Excisionase from Legionella presents a mixed chemical problem: aromatic and aliphatic side chains lie beside charged ones, across a strand, a loop and neighboring helices. A binder has to cover the greasy surface without leaving polar groups stranded away from water. The binder here is a 124-residue nanobody (VHH). Nothing has been tested at the bench, and all structures and binding outcomes are a model's predictions.

Target sequence: MTKEQYFSREHPRYIPVPNWDIHYEWPSKSALRNLIFHKKTNGFDKVVVKVGKRVLINEAAFFEWVANQGKGV

Starting design: ELQLVESGGGLVQAGGSLTVSCAASGRTDDIAAMGWSRQAPGKERELVAGIIFGNITEYADSVKGRFTISRDNAKNTLYLQMNSLKPEDTAMYYCAAYTYRRLSGREEKVKRYWGQGTQVTVSG

Co-folded model of the target and the binder:
Amino acid sequence: MTKEQYFSREHPRYIPVPNWDIHYEWPSKSALRNLIFHKKTNGFDKVVVKVGKRVLINEAAFFEWVANQGKGV
Amino acid sequence: ELQLVESGGGLVQAGGSLTVSCAASGRTDDIAAMGWSRQAPGKERELVAGIIFGNITEYADSVKGRFTISRDNAKNTLYLQMNSLKPEDTAMYYCAAYTYRRLSGREEKVKRYWGQGTQVTVSG
Repeated sequence: MTKEQYFSREHPRYIPVPNWDIHYEWPSKSALRNLIFHKKTNGFDKVVVKVGKRVLINEAAFFEWVANQGKGV
Repeated sequence: ELQLVESGGGLVQAGGSLTVSCAASGRTDDIAAMGWSRQAPGKERELVAGIIFGNITEYADSVKGRFTISRDNAKNTLYLQMNSLKPEDTAMYYCAAYTYRRLSGREEKVKRYWGQGTQVTVSG
């Protein structure tokens, strides 16, 4: 039975959108793509980084963005 | 430290309804997201539904239209309303939460918490 997991991040990790589900149960890849599609209005533009044709999620920025959604409703 | 306690599981006939609850206690102000996963015997744990604060919700395809996730922020309680239950919904249902805290400097802490689970059994 798992009650708690710890991990600490000293430097932000960038995760390609197709690989997000390797690390986290949600959002799904489809939900992430929807968030990115609306990034101009939902603040996700601060979370997404493009390197050439690749779309990456700044992991730390994602969780900061999530925390702000709960406080800014 | 955050604690998650599930309740509301039980035995129900196919076609029936059941609500499971997850009460969060302790340091709840750091919660960034919550969700439900389930694990049936011999299968891997799978996402059922998730909610990010700001009411962004997501459901597994197998439960869409039948299950509804919701959260009462004042009570720090997560709900899963399950309608039109099927025998394949039989599983241990686990509540999960992610917490986020910015530490001094450039460090951040993300923790994942799981409850002990509540059994849902659908007969019929």

Residues are numbered sequentially along each chain, not by an antibody scheme. Each trial makes one binder mutation in the running best, initially the starting design, and only improvements are carried forward.

## Trial 1: V110->T

Applied to the running best, V110->T is predicted to disfavor binding. Threonine keeps the branched shape of this CDR3 residue but replaces a methyl with a hydroxyl. Neither design can be placed reliably on the target, so contacts cannot explain the loss.

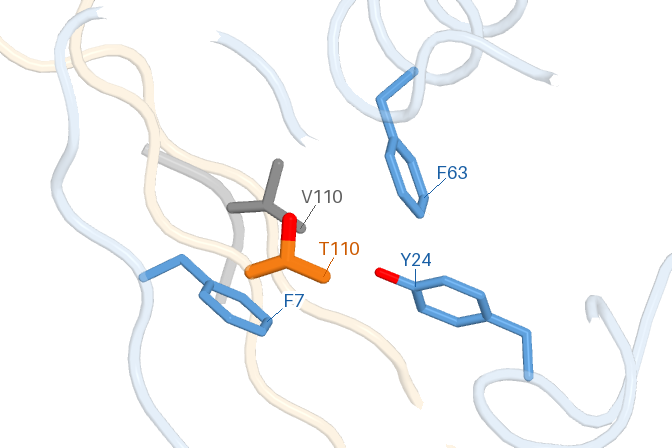
V110->T near target F7, Y24 and F63, with the old side chain gray, the new one orange and target residues blue. Throughout, dashed lines are the polar contacts of just the one model drawn; the text counts only contacts that most of the models share.

## Trial 2: F53->K

F53->K appears to have no effect on predicted binding. The lysine, which replaces an aromatic ring in CDR2, only grazes target G70. The running best's placement is too uncertain for a comparison of contacts, and F53 stays.

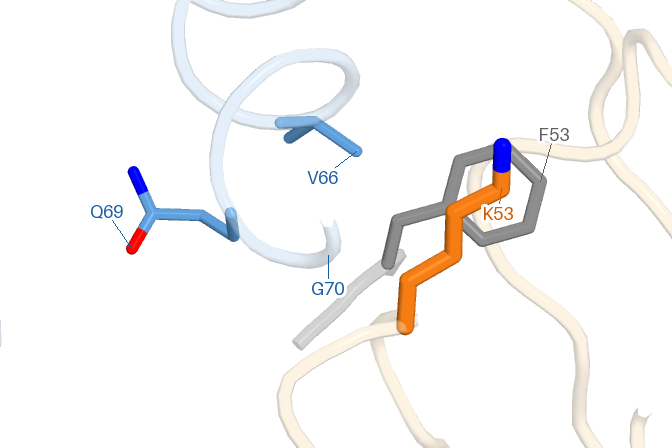
F53->K with target V66, Q69 and G70.

## Trial 3: Y100->F

Under Y100->F, the interface is expected to become neither stronger nor weaker. The phenylalanine in CDR3 lies against target F7, F63, E64 and A67. The tyrosine's contacts are uncertain at this stage, but its hydroxyl seems to add little.

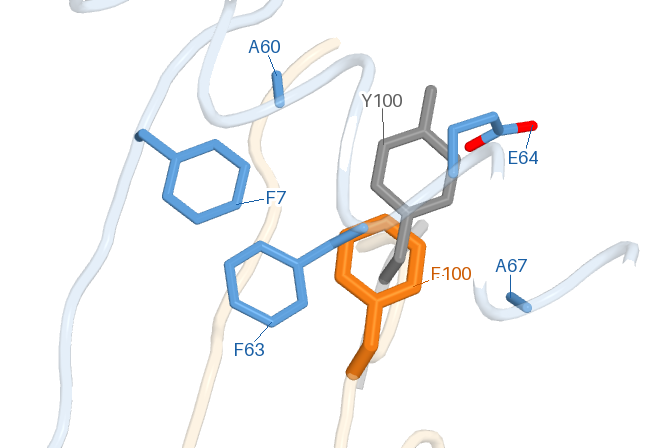
Y100->F with target F7, A60, F63, E64 and A67.

## Trial 4: K111->S

With K111->S, the binder is predicted to hold the target more tightly, and the mutation is kept. The serine in CDR3 only brushes target K3 and E4, and there is no reliable earlier pose to compare. The benefit may come from removing a long, positive side chain near target K3, though the contacts do not establish this.

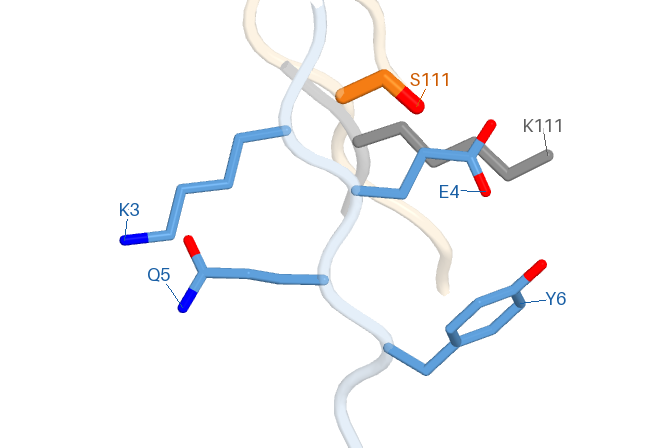
K111->S beside target K3, E4, Q5 and Y6.

## Trial 5: A33->I

The binder with A33->I is predicted to outbind the running best and replaces it. Alanine at this CDR1 position touches only target W26, whereas isoleucine also reaches target F62, plausibly filling hydrophobic space between the rings.

The surroundings shift too. Binder L47 gains contact with target E25, while binder E58 and the A49 backbone engage target W26. Binder A32 leaves target V66 and A67, and binder I52 leaves target W26.

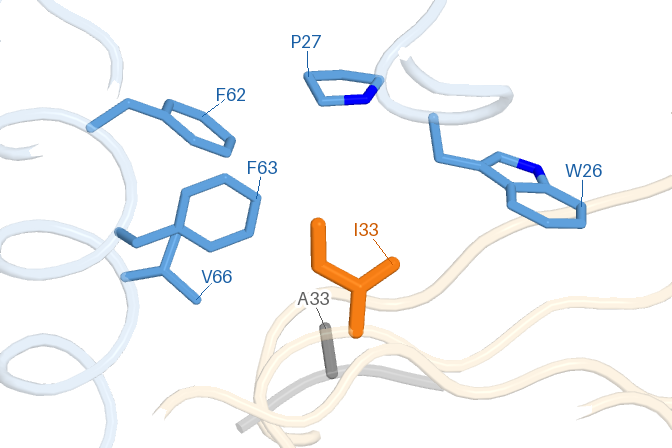
A33->I among target W26, P27, F62, F63 and V66.

## Trial 6: Y113->R

Applied to the running best, Y113->R is computed to be binding-neutral. This CDR3 residue exchanges packing against target T2 for a hydrogen bond to it, apparently an even trade.

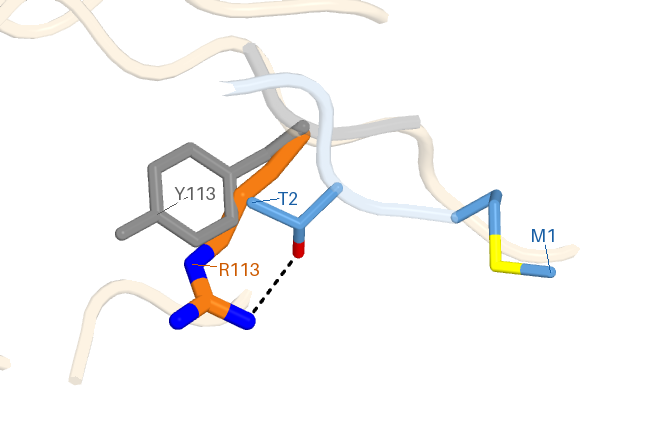
Y113->R beside target M1 and T2.

## Trial 7: E108->G

E108->G appears to improve modelled binding and is carried forward. The CDR3 glutamate rests on target F7 and R9 and forms a salt bridge with the latter, but it also sits near the negative charge of target E64. Glycine retains only the backbone hydrogen bond with target F7.

Binder Y100 now packs against target F7 and hydrogen-bonds to target E64. Relieving repulsion and making room for that ring probably outweigh the lost salt bridge.

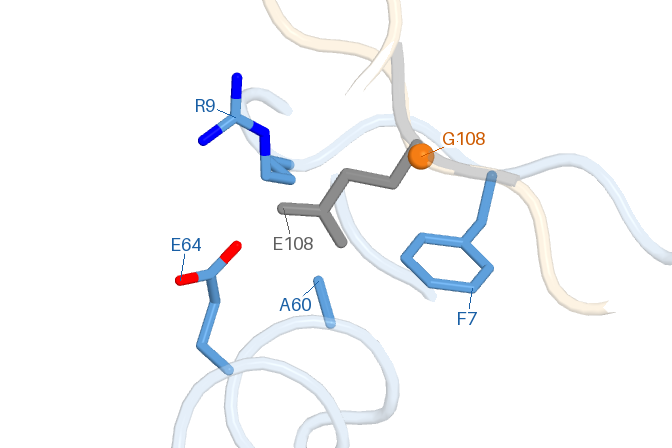
E108->G with target F7, R9, A60 and E64.

## Trial 8: R106->L

Under R106->L, the predicted strength of the interface stays about the same. This CDR3 position loses its salt bridge with target E10 but still leans on that residue and pairs with the backbone of target R9. Binder Y98 gains contact with target W26. The salt bridge seems dispensable.

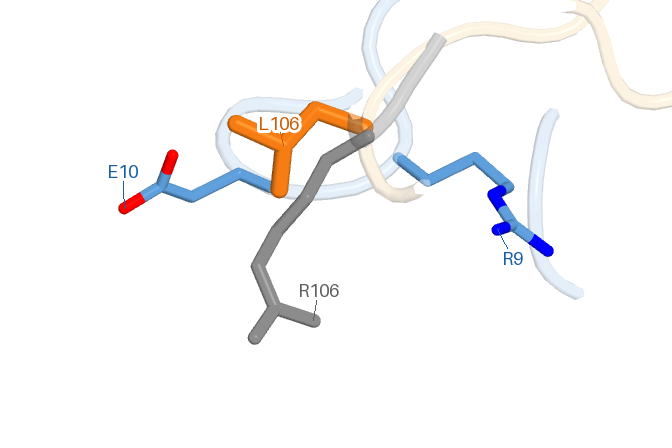
R106->L beside target R9 and E10.

## Trial 9: R112->Q

With R112->Q, the design is expected to bind much like the running best. Glutamine keeps this CDR3 residue's backbone hydrogen bond with target K3 but gives up the salt bridge to target E25. Binder framework residues S37 and R45 take over that carboxylate with a hydrogen bond and a salt bridge, which may compensate.

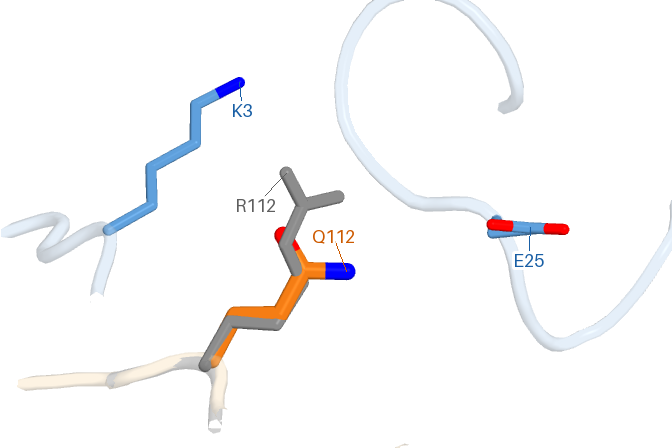
R112->Q with target K3 and E25.

## Trial 10: G35->S

The binder with G35->S is predicted to underperform the running best by a wide margin. The CDR1 glycine just skims target W26, and serine finds no lasting contact. The binder's A49 backbone loses its hydrogen bond to target W26, and binder L47 stops packing against target E25.

Binder I52 and E58 form new contacts with the tryptophan, but the latter loses its bond to the target S28 backbone. Even a small side chain here probably crowds the tryptophan out of position.

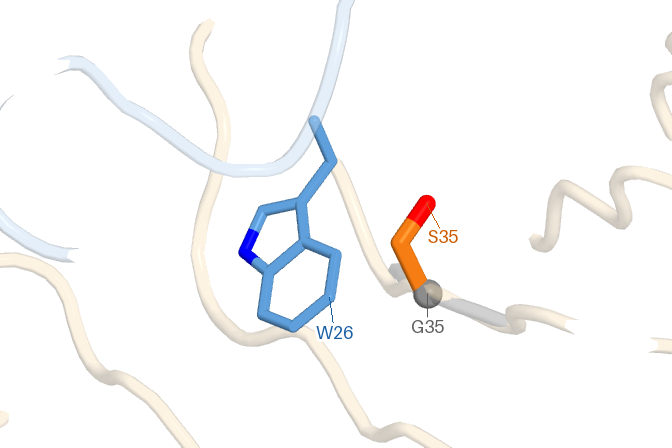
G35->S next to target W26.

## Trial 11: Y100->H

Applied to the running best, Y100->H is neutral for predicted binding. Histidine still lies against target F7 and F63 but loses the tyrosine's contacts with target E64 and A67, including the hydrogen bond. Together with trial 3, this suggests that a ring against the two phenylalanines is enough.

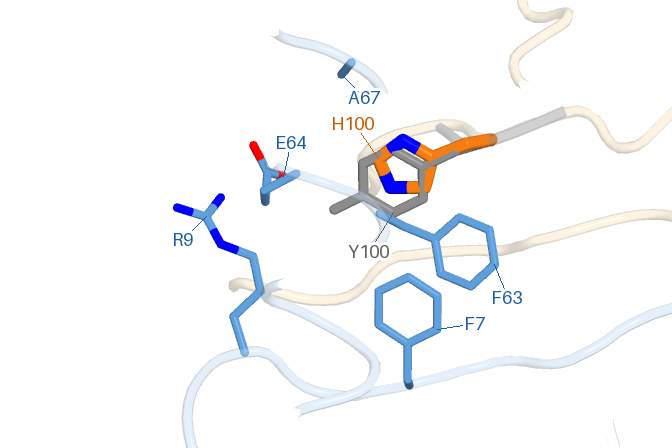
Y100->H with target F7, R9, F63, E64 and A67.

## Trial 12: I52->T

I52->T appears to leave computed binding unchanged. In CDR2, hydrophobic contact with target V66 gives way to a hydrogen bond with target Q69. Elsewhere, binder R112 trades its salt bridge to target E25 for packing against target Y24, and binder Y98 meets target W26. The changes seem to balance.

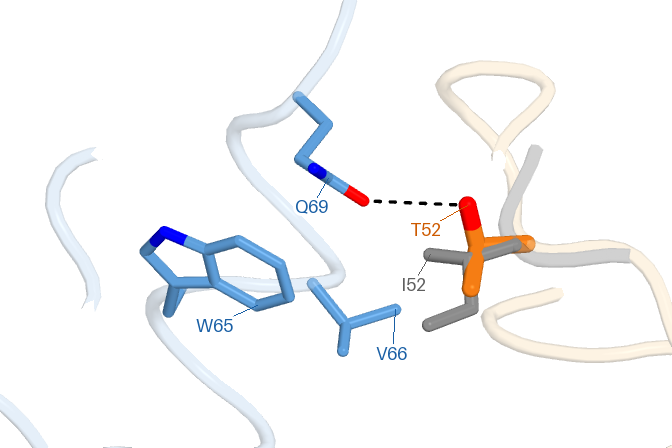
I52->T near target W65, V66 and Q69.

## Trial 13: R112->E

Under R112->E, the interface is predicted to become stronger, and this design becomes the running best. Glutamate keeps the backbone bond with target K3 and now also packs against that lysine. Target E25 loses its arginine partner and pairs with binder S37 and R45, and the serine also touches target W26.

Glutamine produces the same handover in trial 9 without a gain, so the handover alone is not the explanation. The extra packing, and perhaps a negative charge near target K3, may make the difference.

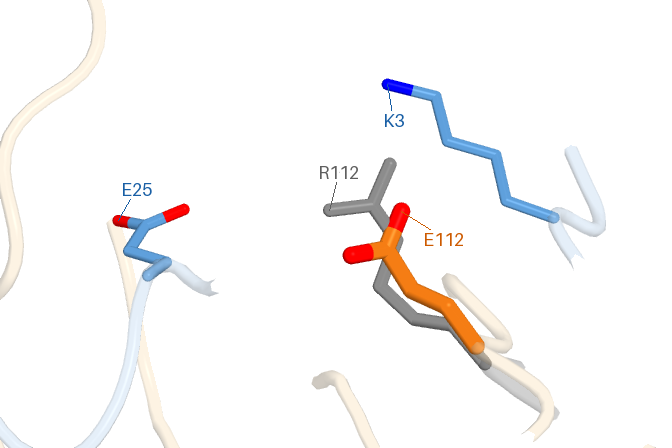
R112->E with target K3 and E25.

## Trial 14: G105->P

With G105->P, the binder is modelled to hold the target about as tightly as before. Proline preserves the backbone hydrogen bond from this CDR3 position to target R9, and binder S104 and E107 add their own. The loop tolerates the stiffer residue, but the added bonds bring no evident gain.

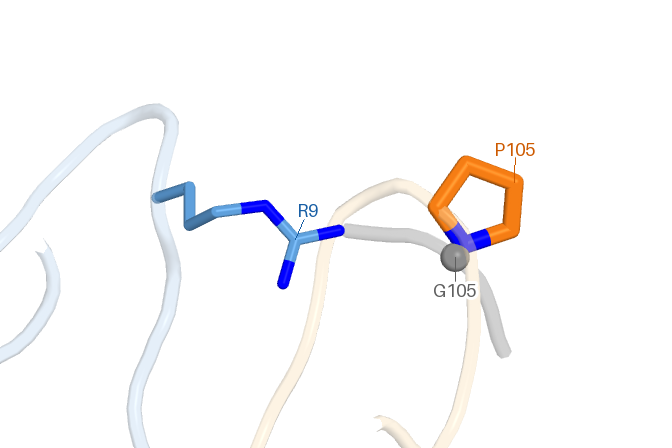
G105->P next to target R9.

## Trial 15: V110->N

The binder with V110->N is expected to underperform the running best. Both residues pair with the backbone of target Q5 and lie against target F7 and F63, and asparagine adds hydrogen bonds to target Q5 and Y24. These probably fail to repay the cost of burying an amide against aromatic rings. The loss with polar threonine in trial 1 fits that reading.

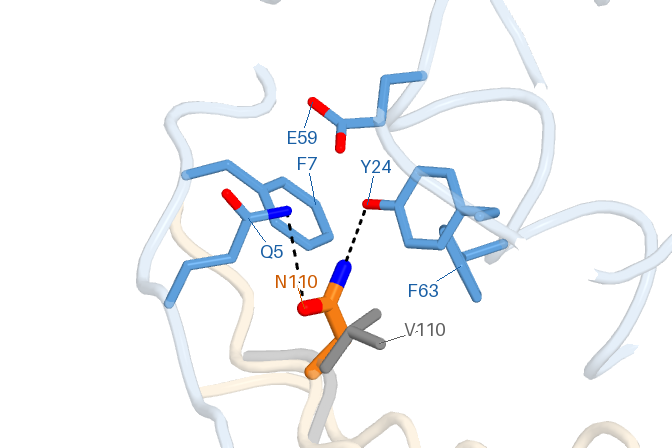
V110->N among target Q5, F7, Y24, E59 and F63.

## Trial 16: I33->G

Applied to the running best, I33->G is predicted to disfavor binding strongly. Glycine loses target F62 and scarcely reaches target W26. Binder S37 also comes away from that tryptophan, and binder L47 from target E25. As with alanine, a small residue seems to leave hydrophobic space empty and the neighboring framework poorly seated.

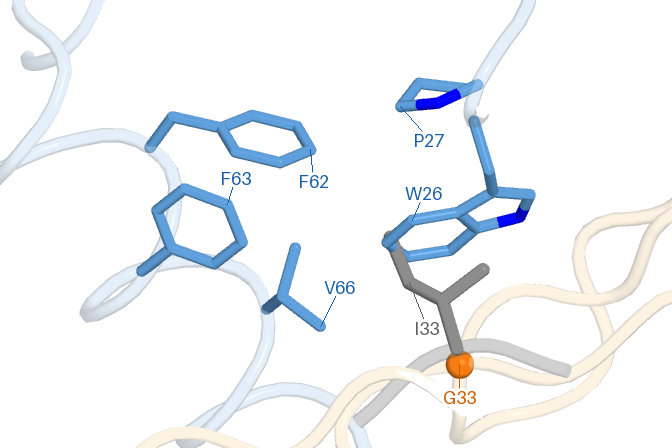
I33->G among target W26, P27, F62, F63 and V66.

## Trial 17: R106->K

R106->K appears to make no difference to modelled binding. Lysine retains the charge but not the salt bridge to target E10. Like leucine, it preserves the packing there and the backbone bond with target R9, so side-chain identity seems to matter little.

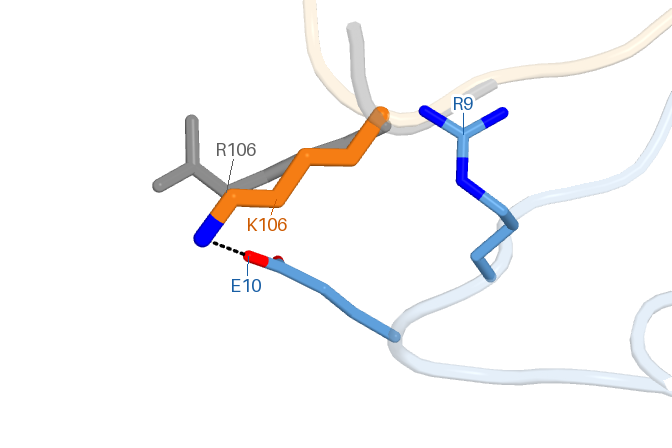
R106->K beside target R9 and E10.

## Trial 18: Y98->V

Under Y98->V, the interface is expected to become much weaker. The CDR3 tyrosine packs against target Y24 and W26 and hydrogen-bonds to the backbone of target E25. Valine does none of this and only grazes target F63.

Binder S37 and L47 also lose contacts with that target loop, and binder E112 ends up near the like charge of target E25. The tyrosine's reach probably helps hold this region together.

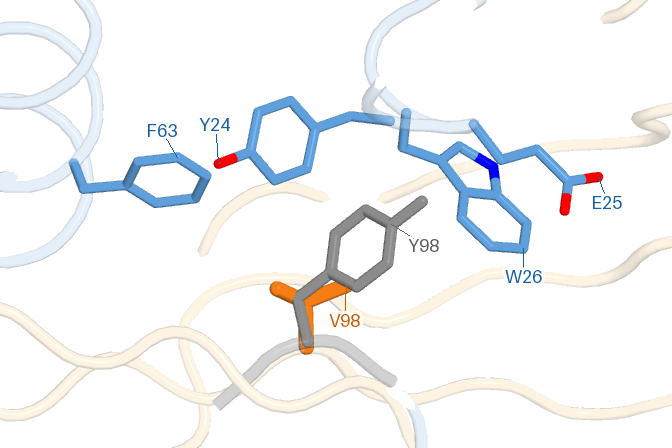
Y98->V with target Y24, E25, W26 and F63.

## Trial 19: K109->V

With K109->V, predicted binding matches that of the running best. This CDR3 position stays against target Y6 and swaps a salt bridge with target E4 for simple packing. A new hydrogen bond from binder S111 to that glutamate may offset the loss.

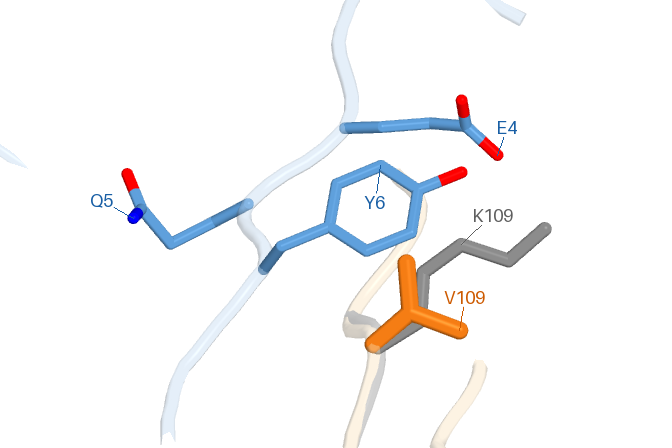
K109->V beside target E4, Q5 and Y6.

## The best design and what the target wants

The best design overall is that of trial 13, carrying A33->I + E108->G + K111->S + R112->E. It is predicted to bind far better than the start, with a confidently modelled interface.

Final sequence: ELQLVESGGGLVQAGGSLTVSCAASGRTDDIAIMGWSRQAPGKERELVAGIIFGNITEYADSVKGRFTISRDNAKNTLYLQMNSLKPEDTAMYYCAAYTYRRLSGREGKVSEYWGQGTQVTVSG

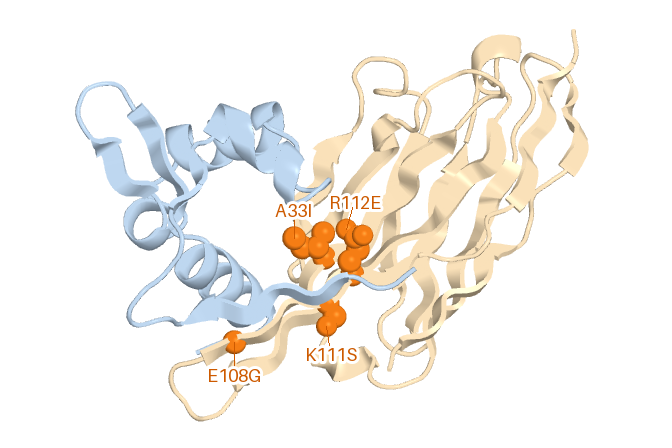
The final complex, with the target pale blue, the binder pale orange and side chains that differ from the start as orange spheres.

The predictions favor a close fit around target W26: a bulky hydrophobic residue such as isoleucine at binder position 33, glycine at 35 and tyrosine at 98. Beside them, binder S37, R45 and L47 hold target E25. The largest predicted losses come from shrinking binder residue 33 or 98, or adding a side chain at 35.

Binder positions 106, 108, 110 and 112 pair backbone to backbone with target R9, F7, Q5 and K3, respectively. Along this stretch the predictions favor glycine at 108, nonpolar valine at 110, serine over lysine at 111 and glutamate at 112. They argue against polar residues at 110 and against an acid at 108, close to target E64. Binder position 100 accepts each ring tried, and 52, 53, 105, 106, 109 and 113 tolerate their substitutions. Overall, the predictions reward hydrophobic fit more consistently than extra hydrogen bonds or salt bridges.